# Side-chain chemistry at an antibody interface with an AlpA family regulator

This site on an AlpA family transcriptional regulator from Pseudomonadota poses a mixed chemical problem. A helix presents small, mostly nonpolar side chains, while arginine, lysine and glutamate lie close by. An antibody Fv has to cover the nonpolar surface while accommodating charges of both signs.

Target sequence: MQMDIDVATQRPHRLIRLAEVKYLSGLCRSAIYARIACGEFPAPRKLGRVSVWVEAEVDQWILDVAQTQKGGNL

Starting Fv: VH: QVQLVQSGAEVKKPGASVKVSCKASGYTFALFPTHWVRQAPGQGLEWMGYIHVEVGKIKYNEKFRGKATMTSDTSASTAYMELSSLRSDDTAVYYCARNDEEELAFPYWGQGTTVTVSS VL: DIVMTQSPSTLSASVGDRVTITCKASQDIYINLAWYQQKPGKAPKLLISDADDLQSGVPSRFSGSGSGTEFTLTISSLQPDDFATYFCQQYKSFPRTFGQGTKLEIK

The two are predicted to dock like this:
């Protein structure tokens, strides 16, 4: 019997699609891809013909933005 | 129809500067980065950096920091790259390029601007 | 910086031959690799993005494969128009980097 006791930081690993990325980030499609092109947003992985994001990478981007002293963006 | 049209060839002496332009058409200039790539005679390609107006970011390859200065004029849909303190080893063809919205590779290139630095 | 190493540097082949050009990345770039064709005096032309996605208008004799650190460009039946220099390019990270090029000479 194996137990994983890191319950305080336990998180499911999820792959999410663009609709969920837009919801989590608050960015529209064009704003997401503009930032990806500049290295300012996590890039998707390809799973066959679909683009998917690692949710944890998007979550980390959100935390990084939240620590910025600057106010709103575009 | 996406097009990138660059300024004409330049011949300069060492110590001078040059400003290469890249005029974009067929898309909203501010929404895409403009990249600069150089190719010395008979050699490969070197990425120099990009400028992205909407994101508000300029990124340089550290090799060219201090040598290259990237600017833009959004009203003219034109990106510029200025090379300062020219040396003979700055002789190259300089290209502008653009990725597509979801593509990080470069499907669009300007025709290139030849800069020749000679005494 | 991620170093991209192409082999061979020069390749001589005949019309109709199958040719393969390889590109090795110094670290894992997933599938973030493009192939370009460049003819003398011209800008590079994008052939393949994301390792194996053939660009619109590029002949189907061109194909790409690979992931991680090793990638190949294959021309299944070489044509006279394919005489050119070929470059790989990674876009996993900045700075973007290119391979040194492979010059394809047609006998």

All structures and binding changes here are computed by a predictive model, not measured. Numbering is sequential along each chain and follows no antibody scheme. Each round modifies the reference, the best design so far, and is compared with it.

## CDR-H3 and the light-chain contacts

Round 1 makes the heavy-chain replacement Glu101→His, and predicted binding is far weaker. In the starting design, Glu101 forms a salt bridge with target Arg29 and rests against target Tyr33. The variant cannot be placed reliably on the target, but a mostly neutral histidine is probably a poor partner for the arginine.

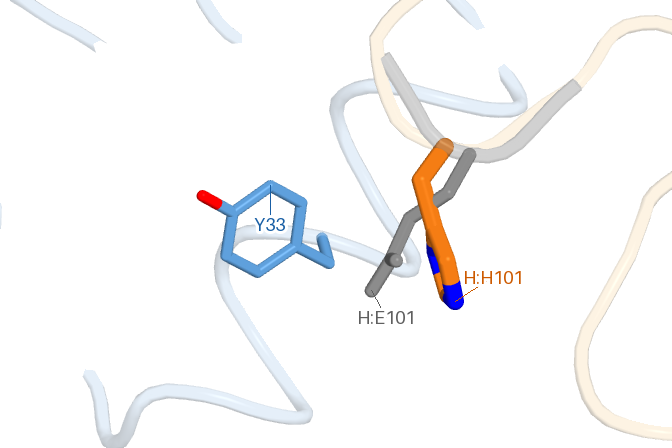
Heavy-chain Glu101→His is shown near target Tyr33, with the old side chain in gray, the new one in orange and the target in blue. These views use one predicted model apiece and draw its polar contacts as dashes; some don't hold up in repeat predictions, and the text doesn't count them.

In round 2, heavy-chain Glu102→Trp with light-chain Asp50→Glu gives a large predicted loss. Glu102 pairs with target Arg29 and touches target Tyr33, while Asp50 pairs with target Lys46. Tryptophan trades charge for bulk, and glutamate keeps the charge but extends its reach. Without a dependable model of the complex, neither change can be singled out.

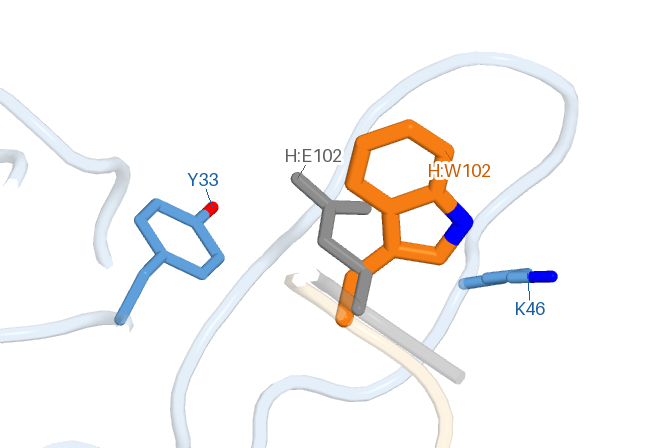
Heavy-chain Glu102→Trp appears with target Tyr33 and Lys46.

Heavy-chain Leu104→Tyr, in round 3, is predicted to diminish binding sharply. The leucine lies against Ile36 and Ala37 of the target helix. The new contacts are uncertain, though a rigid ring with a polar tip may fit this aliphatic patch poorly.

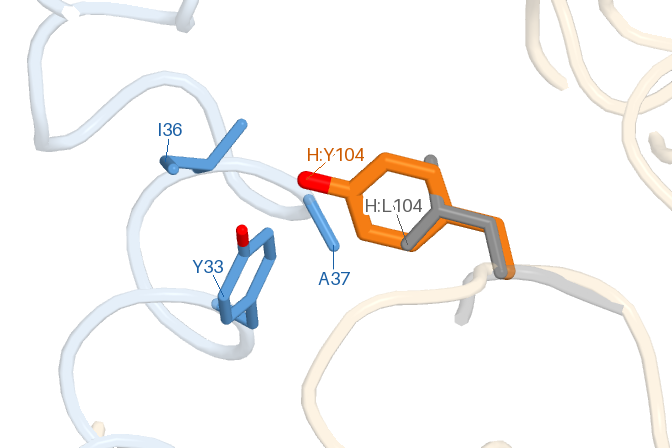
Heavy-chain Leu104→Tyr is drawn with target Tyr33, Ile36 and Ala37.

Round 4 introduces light-chain Phe94→Trp, for a large predicted loss. Phe94 covers target Cys38 and Gly39, where the helix gives way to a loop. Glycine lets a ring approach the backbone closely, so the wider indole may lack room, although its position is unresolved.

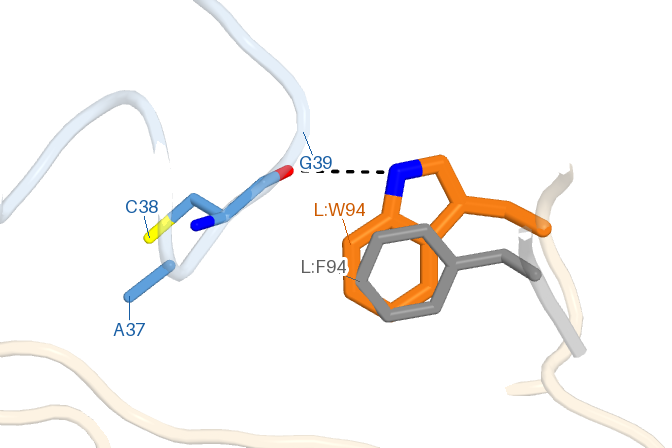
Light-chain Phe94→Trp is shown with target Ala37, Cys38 and Gly39.

With light-chain Tyr30→Pro and Ile31→Met in round 5, predicted binding is much weaker. Tyr30 leans on target Arg45 and hydrogen-bonds to the backbone of target Lys46, a residue that Ile31 also touches. No trustworthy binding geometry emerges. Proline removes the aromatic ring and may distort CDR-L1, but methionine could contribute too.

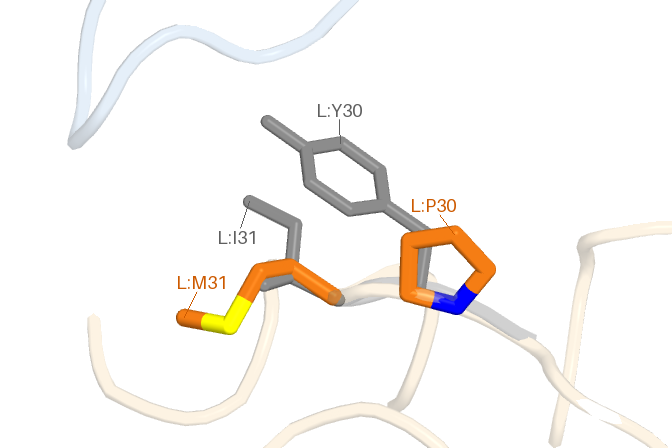
The close-up shows light-chain Tyr30→Pro and Ile31→Met.

## Around the target helix

Round 6 combines heavy-chain His52→Trp and Glu54→Val and brings a steep predicted loss. His52 sits against target Cys38, whereas Glu54 has no persistent target contact. Crowding by tryptophan and a change in CDR-H2 shape are both plausible, and the modelled complex is too uncertain to distinguish them.

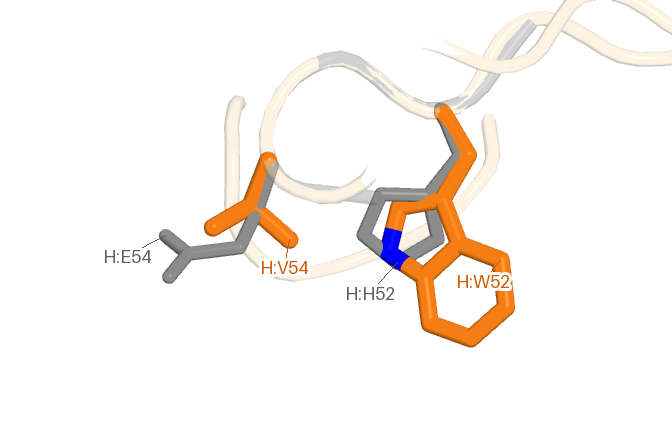
The close-up shows heavy-chain His52→Trp and Glu54→Val.

Heavy-chain Leu104→Trp, in round 7, makes predicted binding far weaker. The leucine's contacts with target Ile36 and Ala37 give way to no well-defined arrangement. Tyrosine and tryptophan fare alike here, which suggests that the space suits a branched aliphatic side chain better than a large aromatic one.

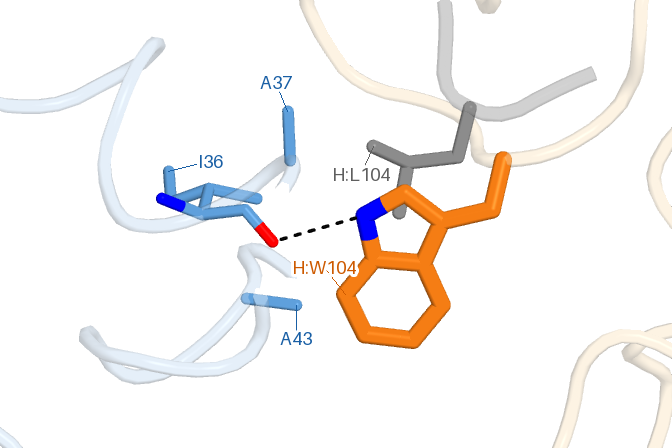
Heavy-chain Leu104→Trp appears with target Ile36, Ala37 and Ala43.

In round 8, heavy-chain Tyr50→Trp and light-chain Tyr30→Arg are together predicted to diminish binding greatly. The original tyrosines hydrogen-bond to the target backbone, at Cys38 and Lys46 respectively. The variant has no reliable placement. Its arginine may be repelled by target Arg45 and Lys46, or its tryptophan may crowd the end of the helix.

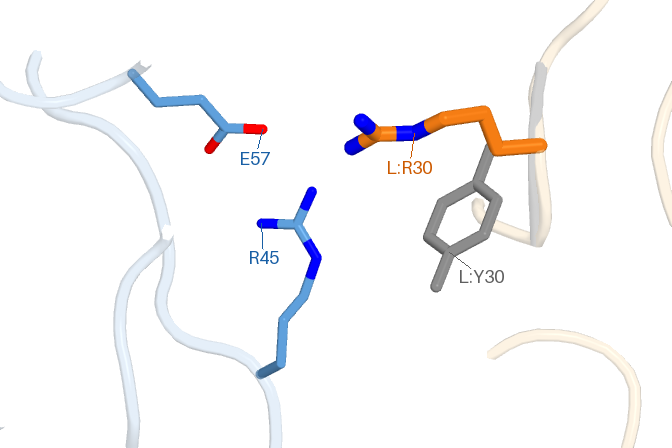
Light-chain Tyr30→Arg is drawn with target Arg45 and Glu57.

Round 9 pairs heavy-chain Tyr50→Met with Val55→Leu, and predicted binding is stronger. Met50 gives up the backbone hydrogen bond but stays against target Cys38. Leu55 keeps valine's contacts with target Ala34 and Cys38 and also reaches Arg35. The salt bridge to target Glu40 passes from heavy-chain Lys57 to Lys59, and heavy-chain Glu101 loses contact with target Tyr33. A closer nonpolar fit may explain the gain, though neither replacement is tested alone. Both enter the reference.

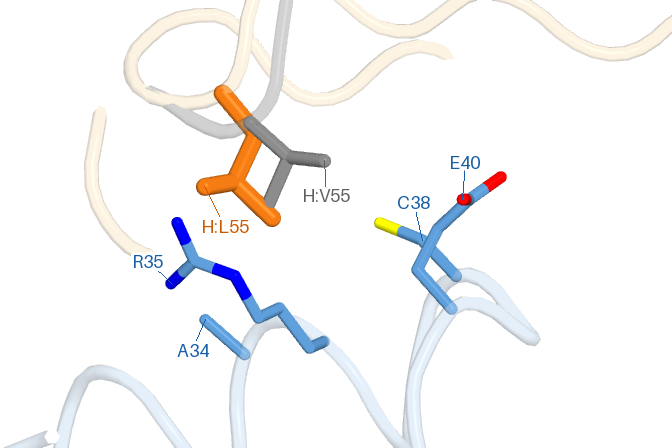
Heavy-chain Val55→Leu is shown with target Ala34, Arg35, Cys38 and Glu40.

Heavy-chain Leu31→Lys and Lys57→Ile yield a predicted gain in round 10. Lys31 only grazes target Ala34, where leucine had no lasting contact. Ile57 retains the contact with target Glu40 and adds Cys38. Meanwhile, heavy-chain Leu55 leaves target Cys38, and light-chain Asp53 loses its salt bridge to target Lys46. With heavy-chain Lys59 already supplying the charge, position 57 may be better used for packing, although its effect is not isolated. Both replacements are carried forward.

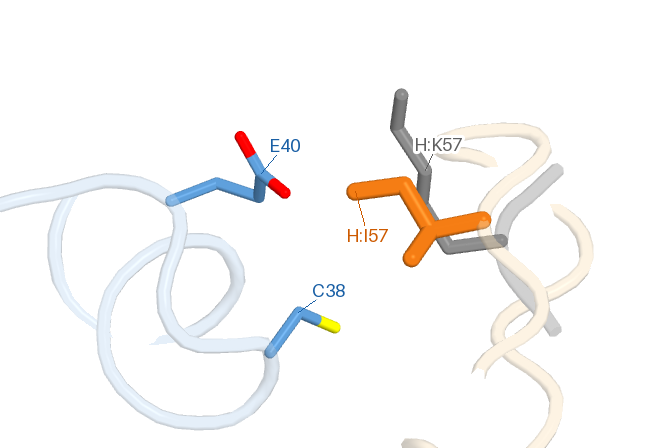
Heavy-chain Lys57→Ile appears with target Cys38 and Glu40.

Round 11 tests heavy-chain Pro33→Leu with Leu55→Phe, and predicted binding is weaker. Leu33 adds target Cys38 to proline's contact with Ala37. Phe55 keeps target Ala34 but exchanges Arg35 for Ser30 and Ala31, and light-chain Arg96 gains a hydrogen bond to the backbone of target Ala37. However, heavy-chain His52 loses target Cys38, and heavy-chain Ile57 and Lys59 lose target Glu40. The larger side chains may displace CDR-H2 from more valuable interactions, and neither is kept.

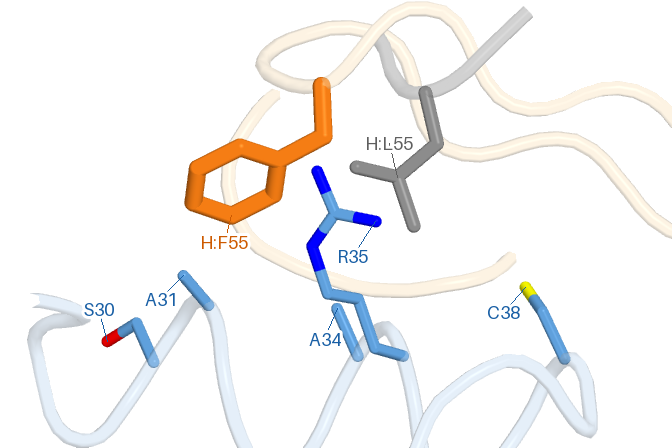
Heavy-chain Leu55→Phe is drawn with target Ser30, Ala31, Ala34, Arg35 and Cys38.

In round 12, heavy-chain Met50→Tyr and light-chain Ile31→Gly produce a large predicted loss. Met50 contacts target Cys38 and Ile31 contacts target Lys46, while the new residues cannot be positioned with confidence. Glycine removes a packing surface and may loosen CDR-L1. Tyrosine, though accommodated in the starting design, may suit the altered CDR-H2 less well.

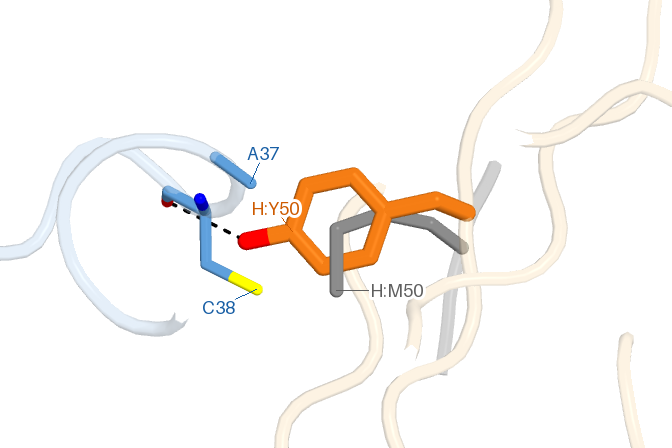
Heavy-chain Met50→Tyr is shown with target Ala37 and Cys38.

## The heavy-chain loops and the charged rim

Round 13 brings heavy-chain Leu55→Asp and Glu102→His, which are predicted to diminish binding severely. Leu55 lies along target Ala34 and Arg35, and Glu102 engages target Arg29 and Tyr33. The variant's contacts are undetermined. Placing a charge against alanine could be costly, as could removing an acid near the target's basic residues.

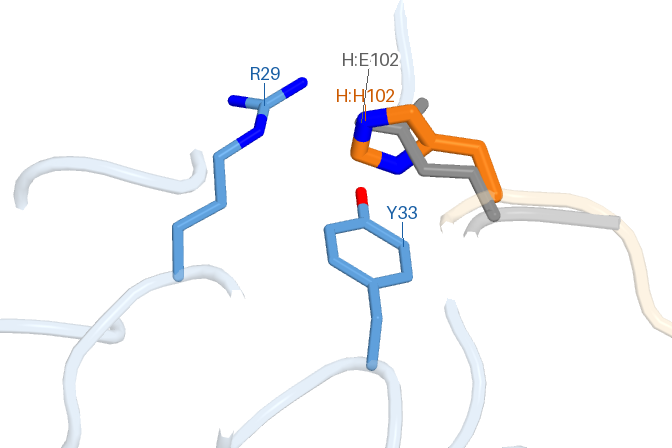
Heavy-chain Glu102→His appears with target Arg29 and Tyr33.

Heavy-chain Glu103→Pro, in round 14, is predicted to boost binding. Neither residue steadily touches the target, but the neighbours rearrange. Heavy-chain Glu101 regains target Tyr33, while heavy-chain Glu102 leaves target Arg29, hydrogen-bonds to Tyr33 and takes over the salt bridge with target Lys46 from light-chain Asp50. Proline probably acts indirectly, perhaps by restricting the shape of CDR-H3 or relieving repulsion within a run of glutamates. It joins the reference.

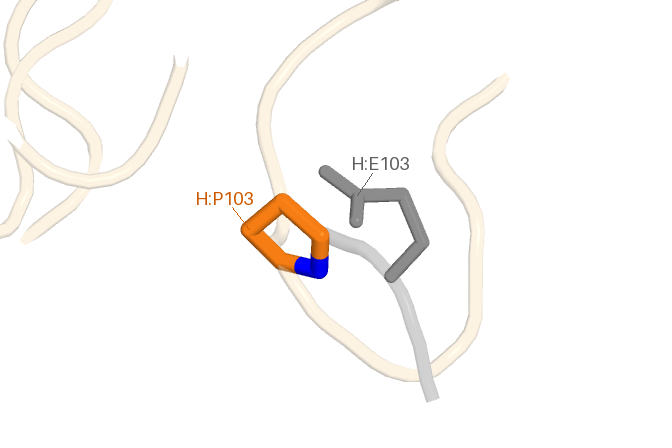
The close-up shows heavy-chain Glu103→Pro.

With heavy-chain Lys59→Val in round 15, predicted binding is far weaker. Lysine forms a salt bridge with target Glu40, whereas the short, neutral valine makes no consistent target contact. Since this is the only replacement, the result points to that charge pair as an important anchor.

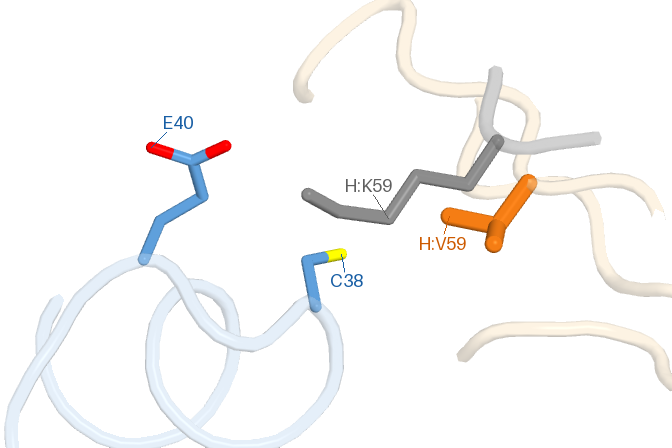
Heavy-chain Lys59→Val is drawn with target Cys38 and Glu40.

Round 16 combines heavy-chain Met50→Ile and Asn99→Phe, at a large predicted loss. Ile50 still meets target Cys38, and Phe99 rests on target Tyr33 and Ala37, where asparagine merely brushes the alanine. Heavy-chain Pro33 loses target Ala37, and heavy-chain Glu102 returns to target Arg29, ceding target Lys46 to light-chain Asp50. The added ring or the branched isoleucine may disturb the arrangement reached in round 14, but the contacts do not clearly explain so large an effect.

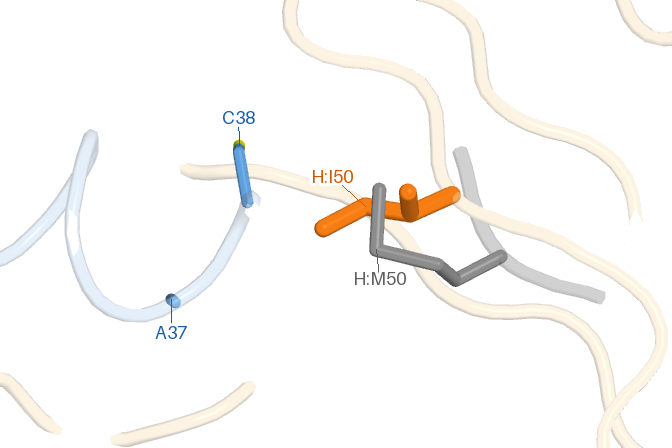
Heavy-chain Met50→Ile is shown with target Ala37 and Cys38.

## The whole interface

The best design is the reference from round 14, carrying heavy-chain Leu31→Lys, Tyr50→Met, Val55→Leu, Lys57→Ile and Glu103→Pro with an unchanged light chain. Its predicted binding is far stronger than that of the starting design, and its interface is modelled with moderate confidence.

Final Fv: VH: QVQLVQSGAEVKKPGASVKVSCKASGYTFAKFPTHWVRQAPGQGLEWMGMIHVELGIIKYNEKFRGKATMTSDTSASTAYMELSSLRSDDTAVYYCARNDEEPLAFPYWGQGTTVTVSS VL: DIVMTQSPSTLSASVGDRVTITCKASQDIYINLAWYQQKPGKAPKLLISDADDLQSGVPSRFSGSGSGTEFTLTISSLQPDDFATYFCQQYKSFPRTFGQGTKLEIK

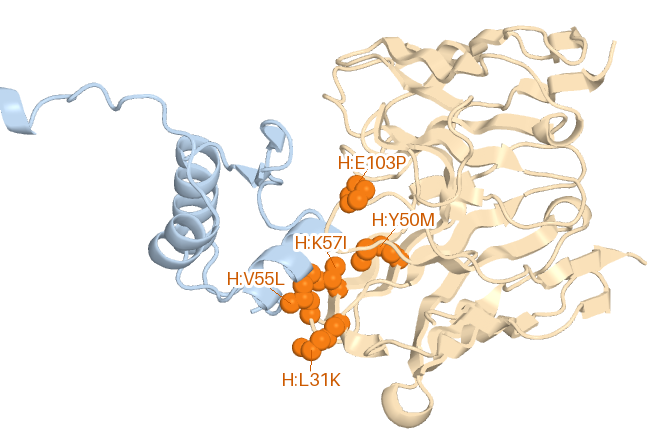
The final complex shows the target in pale blue and the Fv in pale orange, with side chains that differ from the start as orange spheres.

The predictions favor moderately sized side chains over the target helix: heavy-chain Met50, His52 and Ile57 around target Cys38, heavy-chain Leu55 on target Ala34 and Arg35, and heavy-chain Pro33 and Leu104 at target Ala37. Light-chain Phe94 covers the end of the helix, while light-chain Tyr30 and Ile31 offer aromatic and aliphatic surfaces to target Arg45 and Lys46.

Around this core, they favor complementary charges: heavy-chain Lys59 for target Glu40, and heavy-chain Glu101 and Glu102 for target Arg29 and Lys46, with proline following at heavy-chain position 103. They argue most directly against removing the charge at heavy-chain 59 or 101, placing a large aromatic residue at heavy-chain 104, or enlarging the ring at light-chain 94. Paired replacements suggest, less directly, avoiding extra aromatic bulk elsewhere along the helix, even when it adds contacts.